The binder covered a surface of strands and adjoining loops, with a short acidic helix at one edge, on a transthyretin-like family protein from the hookworm Necator americanus. The binder was a 66-residue miniprotein, and every mutation below was made in it. All structures and changes in binding were computed, not measured.

Target sequence: MLPLLLLCLVPLAAGLGRTQAVGVRGILICNDKPASDVEVKLYDEDKLSPDELMAAGKTDSRGHFEIKGHAAEFTSIEPKLNIYHDCDDGIKPCQRKLSIHIPDDYISSGEEPKKIFDFGTFQLAGKYAGETRDCLHRV

Starting design: QELVEVEFGGVPFKFTREEAELFEKMKKENPDFFKNLEKNEEGPKSRKKFFKTILKQLLFPEEELQ

Backbone model:
Amino acid sequence: MLPLLLLCLVPLAAGLGRTQAVGVRGILICNDKPASDVEVKLYDEDKLSPDELMAAGKTDSRGHFEIKGHAAEFTSIEPKLNIYHDCDDGIKPCQRKLSIHIPDDYISSGEEPKKIFDFGTFQLAGKYAGETRDCLHRV
Amino acid sequence: QELVEVEFGGVPFKFTREEAELFEKMKKENPDFFKNLEKNEEGPKSRKKFFKTILKQLLFPEEELQ
Repeated sequence: MLPLLLLCLVPLAAGLGRTQAVGVRGILICNDKPASDVEVKLYDEDKLSPDELMAAGKTDSRGHFEIKGHAAEFTSIEPKLNIYHDCDDGIKPCQRKLSIHIPDDYISSGEEPKKIFDFGTFQLAGKYAGETRDCLHRV
Repeated sequence: QELVEVEFGGVPFKFTREEAELFEKMKKENPDFFKNLEKNEEGPKSRKKFFKTILKQLLFPEEELQ
């Protein structure tokens, strides 16, 4: 005789987590040049556990990127874009890592974003106070 | 400490002179990014929380985010 609790738990679990989607696009530049082959990662930030990777991509030869992802959480996701780059970094082995949160307006229910947040043209050569060094990601 | 009021997306912030200069420089270097952030149609309370996060990521050192 299967326990009735197993049947009741399946519907309840499906009702607690909701799939939420976000998308981001832009053009990355380094000074006067497109920042090509720059790795971008879209994360769902969590205060109590490690961030969840939702999507990864790289900029093209013109510095363009477009990246979309989704995650399931009971509460609203906290999407952020991580940009890993070497702009104005000389021969340093670890990359500059810039993290930028995405406006909540751009979070959609389901697996597909209804609108994409556009960074516009974003300058990587700037000195951003919140940036860090990432020695592990490149591998 | 003298504070300057700076409006971002219809939300007032109080900055030190150094913070206001960094904010102006950031806007000048990335005008499309800041213009597109201001298109956020969230209410003032939610906008203020989000803009504080962005300002910390771009203007303030990470240790000040405690």

The first candidate, Leu58→Val, was predicted to bind less well than the starting design. Leu58, in the binder's third helix, had rested against target Ile100 and Tyr128 and made a backbone hydrogen bond with Ala129. Valine only grazed these residues and the pose shifted, suggesting that this hydrophobic patch needed leucine's reach.

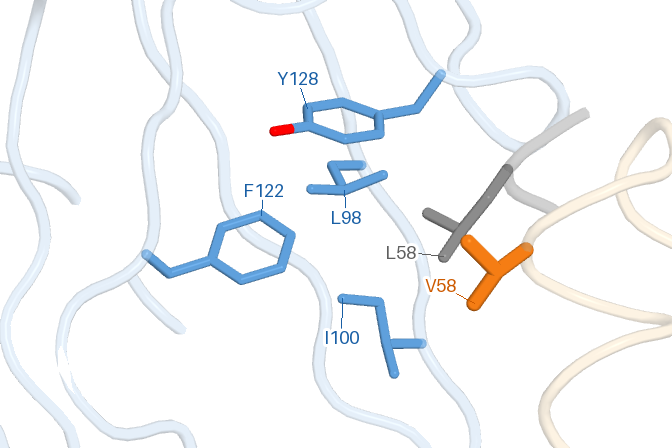
Leu58→Val near target Ile100, Phe122 and Tyr128, with the old side chain gray, the new one orange and target residues blue. Here and below, any dashes link polar atoms that lie close in one sampled model; some don't hold up in repeat predictions, and the text doesn't count them.

Asn30→Tyr fell far short of the working design in predicted binding. From a binder loop, Asn30 had touched target Phe122 and hydrogen-bonded to Tyr128 and the Gln123 backbone. The variant could not be placed reliably, perhaps because a bulky ring could not reproduce the small amide's bonds.

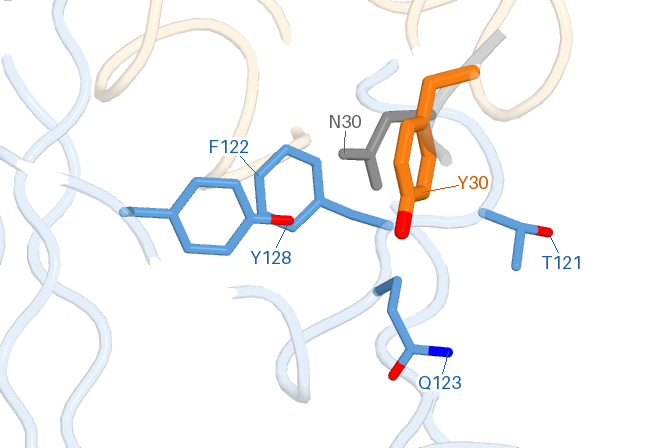
Asn30→Tyr, laid onto the earlier pose, near target Phe122, Gln123 and Tyr128.

Gln57→Ser was classed as lowering predicted affinity. Gln57, in the third helix, had lain along target Ile100 and His101, hydrogen-bonding to His101 and the backbone of that strand. Serine kept the bonds to His101 but lost the packing and the bonds to Ser99 and Gly130, so length probably mattered as well as polarity.

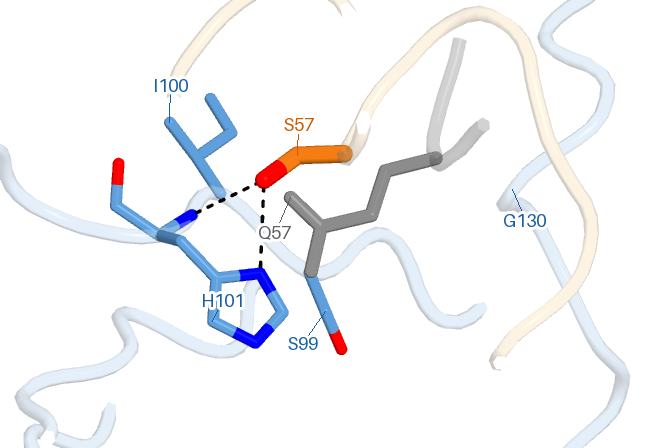
Gln57→Ser beside target Ser99, Ile100 and His101.

Lys39→Phe with Gln57→Phe greatly destabilized the modelled complex, leaving no dependable placement. Lys39, in the second helix, had made no lasting target contact, whereas phenylalanine at 57 could not supply glutamine's side-chain hydrogen bonds. That made position 57 the likelier cause, though the pairing left it unproven.

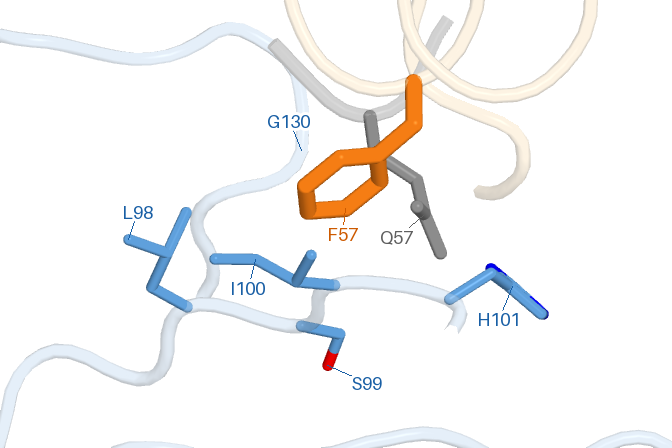
Gln57→Phe near target Ser99, Ile100, His101 and Gly130.

The candidate carrying Glu29→Ala and Lys56→Leu was predicted to be an inferior binder. Glu29, in the first helix, had brushed target Gln123 and Gly126, and alanine brushed only Gln123. Leucine lost Lys56's faint contact with Gly130. Such marginal changes did not readily explain the result.

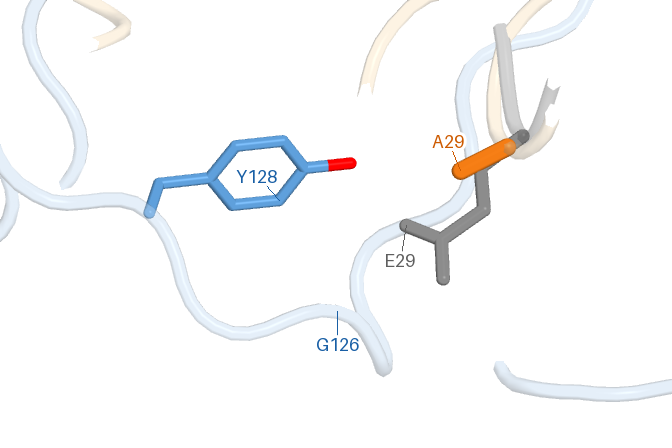
Glu29→Ala near target Gly126 and Tyr128.

Pro61→Lys outperformed the working design in the prediction and was carried forward. In the loop after the third helix, proline had grazed target Ala129, and lysine grazed Gly130 as well. Elsewhere, binder Gln57 settled against Ser99, while binder Lys49 approached the like-charged target Lys47. The contacts offered no clear reason for the gain.

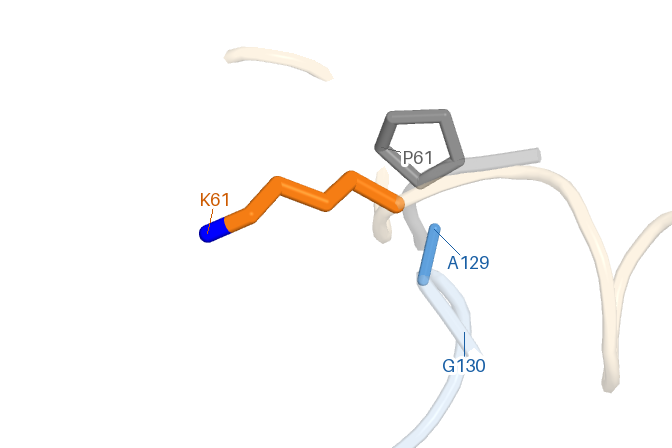
Pro61→Lys beside target Ala129 and Gly130.

Gln57→Glu was about neutral for predicted affinity and was not kept. Glutamate preserved the packing along target Ser99, Ile100 and His101 and the hydrogen bonds to His101, and added a backbone bond with Gly130. Being similar in length and also able to accept hydrogen bonds, it apparently did glutamine's job.

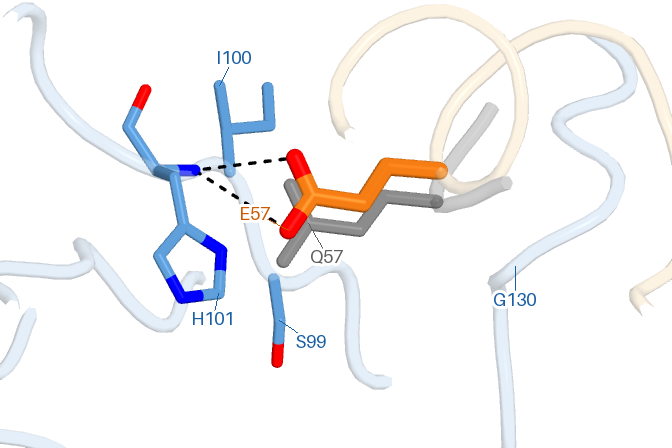
Gln57→Glu beside target Ser99, Ile100, His101 and Gly130.

Asn30→Met strongly destabilized the predicted complex. Methionine lay against target Phe122, Gln123 and Tyr128 but lost asparagine's hydrogen bonds to the latter two. Together with the tyrosine result, this suggested that the site needed a compact polar group more than extra contact area.

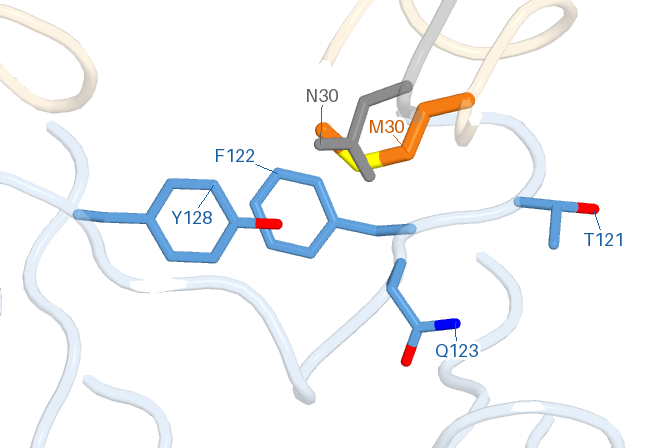
Asn30→Met near target Phe122, Gln123 and Tyr128.

With Phe33→Ile and Asn36→Met, computed binding was far poorer than the working design's. In the second helix, Phe33 had nestled against target Ile100, Phe119 and Phe122, while Asn36 had touched Phe117 and hydrogen-bonded to the Asp118 backbone. No trustworthy pose emerged. Losing either the aromatic ring or the amide could have been responsible.

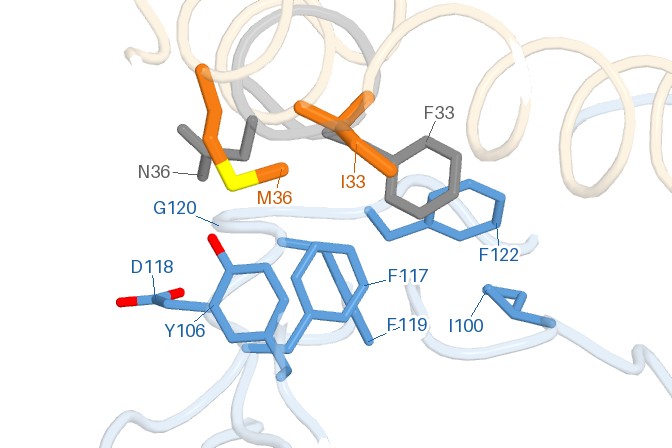
Phe33→Ile and Asn36→Met near target Ile100, Phe117, Asp118, Phe119 and Phe122.

Glu42→Met with Lys61→Pro beat the working design in predicted binding, and both mutations were kept. Glu42, in the loop between the second and third helices, had sat close to target Asp104 and Asp105. Methionine lay against Pro103 and Asp105, plausibly replacing charge repulsion with useful packing. The restored proline rested on Ala129 and Gly130. Binder Asp32 also gained hydrogen bonds to target Thr121, while binder Asn36 lost its hold on Phe117 and Asp118.

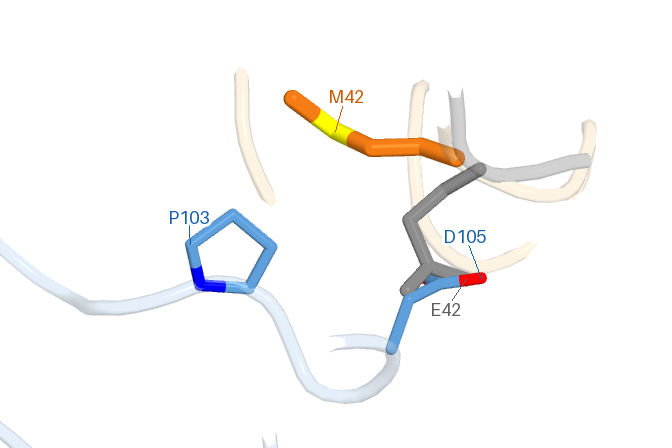
Glu42→Met near target Pro103 and Asp105, with the old binder laid onto the new pose.

Asp32→Tyr sharply reduced predicted affinity. From the second helix, aspartate had hydrogen-bonded to both the side chain and backbone of target Thr121. Tyrosine made only glancing contact there, presumably because its ring could not replace a short carboxylate.

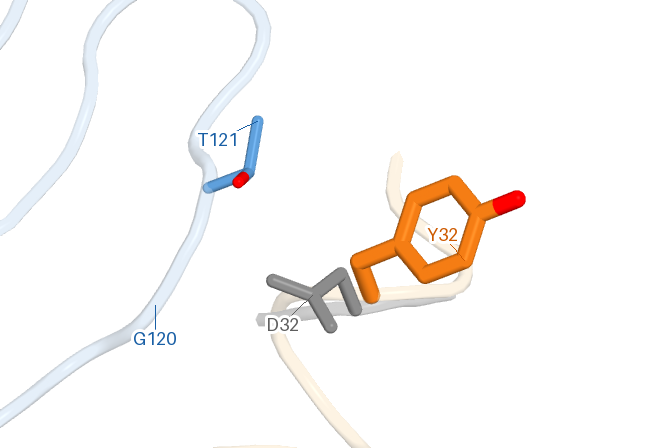
Asp32→Tyr beside target Gly120 and Thr121.

Asn40→Ile with Thr53→Arg destabilized the modelled complex. The loop residue Asn40 had touched target Tyr106 and Phe117 and hydrogen-bonded to Tyr106 and the Asp118 backbone, whereas isoleucine lay against Pro103 instead. In the third helix, arginine kept threonine's contact with His101 and added a hydrogen bond. Binder Asp32 also came away from Thr121. The lost polar contacts were a plausible cause, but neither mutation was tested alone.

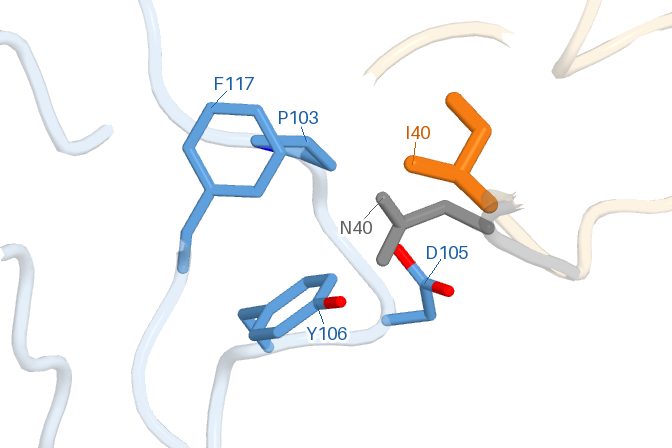
Asn40→Ile near target Pro103, Tyr106 and Phe117, with the old binder laid onto the new pose.

The candidate with Met26→Ala and Leu59→Lys was predicted to bind far less well. Alanine, in the first helix, still touched target Tyr128, and lysine, in the third, rested on Ala129, which leucine had only skimmed. However, binder Asp32 and Phe33 lost their hydrogen bonds to Thr121. Removing hydrophobic bulk may have altered how the helices sat, though the local contacts explained little.

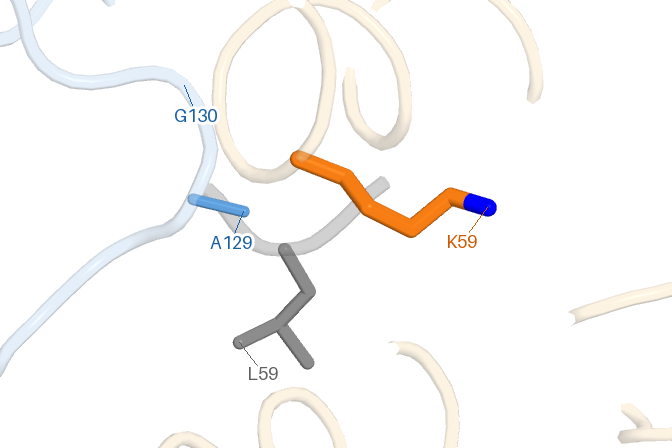
Leu59→Lys beside target Ala129 and Gly130.

Pro61→Lys, now alongside Met42, trailed the working design by a wide predicted margin. Lysine kept proline's contact with target Ala129 but not Gly130, and binder Leu37, Asn40 and Phe50 lost contacts with Phe119, Asp118 and His101, respectively. The same mutation had helped alongside Glu42, so its effect seemed to depend on how the rest of the binder was seated.

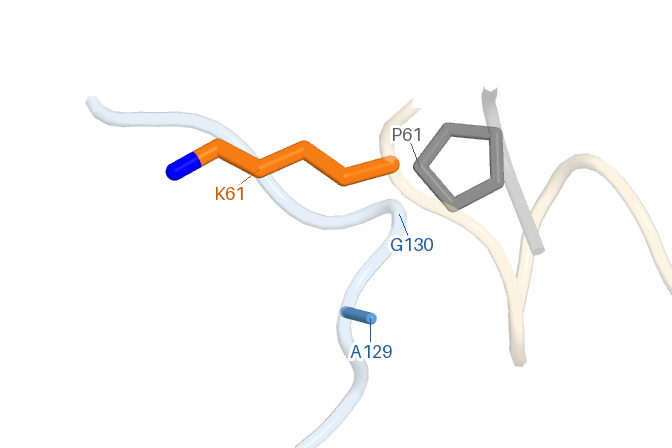
Pro61→Lys in the Met42 design, beside target Ala129 and Gly130.

Glu41→Lys lowered predicted affinity. This loop glutamate had lightly touched target Asp105, Tyr106 and Lys115. Lysine made a backbone hydrogen bond to Tyr106 but no salt bridge to the nearby aspartates. Meanwhile, binder Lys49 lost its salt bridge with target Glu78 and binder Phe50 left His101, which may have outweighed the new bond.

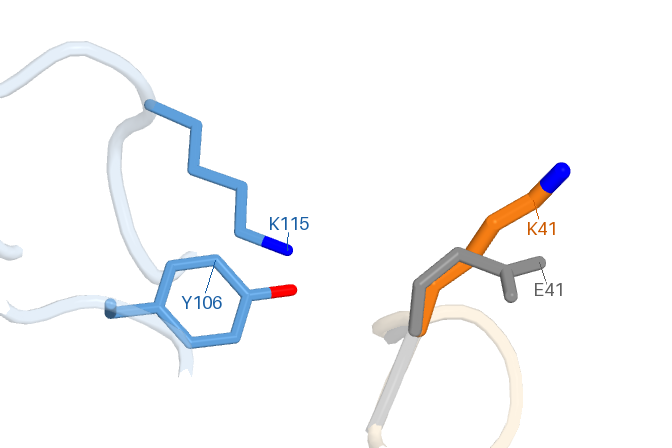
Glu41→Lys near target Tyr106 and Lys115.

Gly43→Ala with Pro61→Leu greatly destabilized the computed complex. Alanine kept the loop glycine's backbone hydrogen bond to target Asp105, but leucine gave up proline's contacts with Ala129 and Gly130. Binder Gln57 and Leu58 gained contacts, while Leu37, Lys49 and Phe50 lost some. Losing proline fitted the earlier lysine result in this background, although glycine's flexibility may also have mattered.

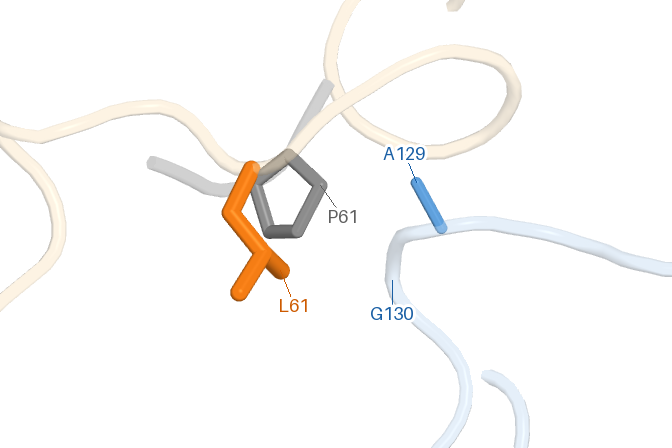
Pro61→Leu near target Ala129 and Gly130.

The best design overall came from Glu42→Met with Lys61→Pro. Because position 61 had returned to proline, it differed from the start only by Glu42→Met, which therefore accounted for its far better predicted binding. Its interface was modelled with confidence.

Final design: QELVEVEFGGVPFKFTREEAELFEKMKKENPDFFKNLEKNEMGPKSRKKFFKTILKQLLFPEEELQ

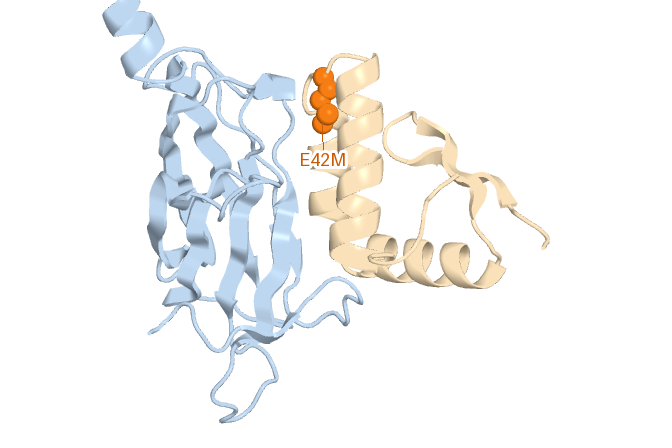
The final complex, with the target pale blue, the binder pale orange and the side chain that differs from the start as orange spheres.

The predictions favored a binder that covered the target's hydrophobic patch of Ile100, Phe117, Phe119 and Phe122 with large nonpolar side chains. Binder Phe33, Leu37, Phe50, Ile54 and Leu58 did this, although only position 58 was tested alone, and there leucine was preferred to valine. Around that patch, they favored well-fitted polar groups: Asn30 for target Gln123 and Tyr128, Asp32 for Thr121, glutamine or glutamate at 57 for His101 and, less certainly, Asn40 for Tyr106 and Asp118.

At the acidic edge, the predictions favored neutral methionine at binder position 42, against target Pro103 and Asp105, with binder Lys49 pairing with Glu78 and Asp104. Once Met42 was present, they favored proline at 61, against target Ala129 and Gly130. They argued against a negative charge at 42, lysine at 41, a short side chain at 57, and bulky or nonpolar replacements for the hydrogen-bonding residues at 30 and 32.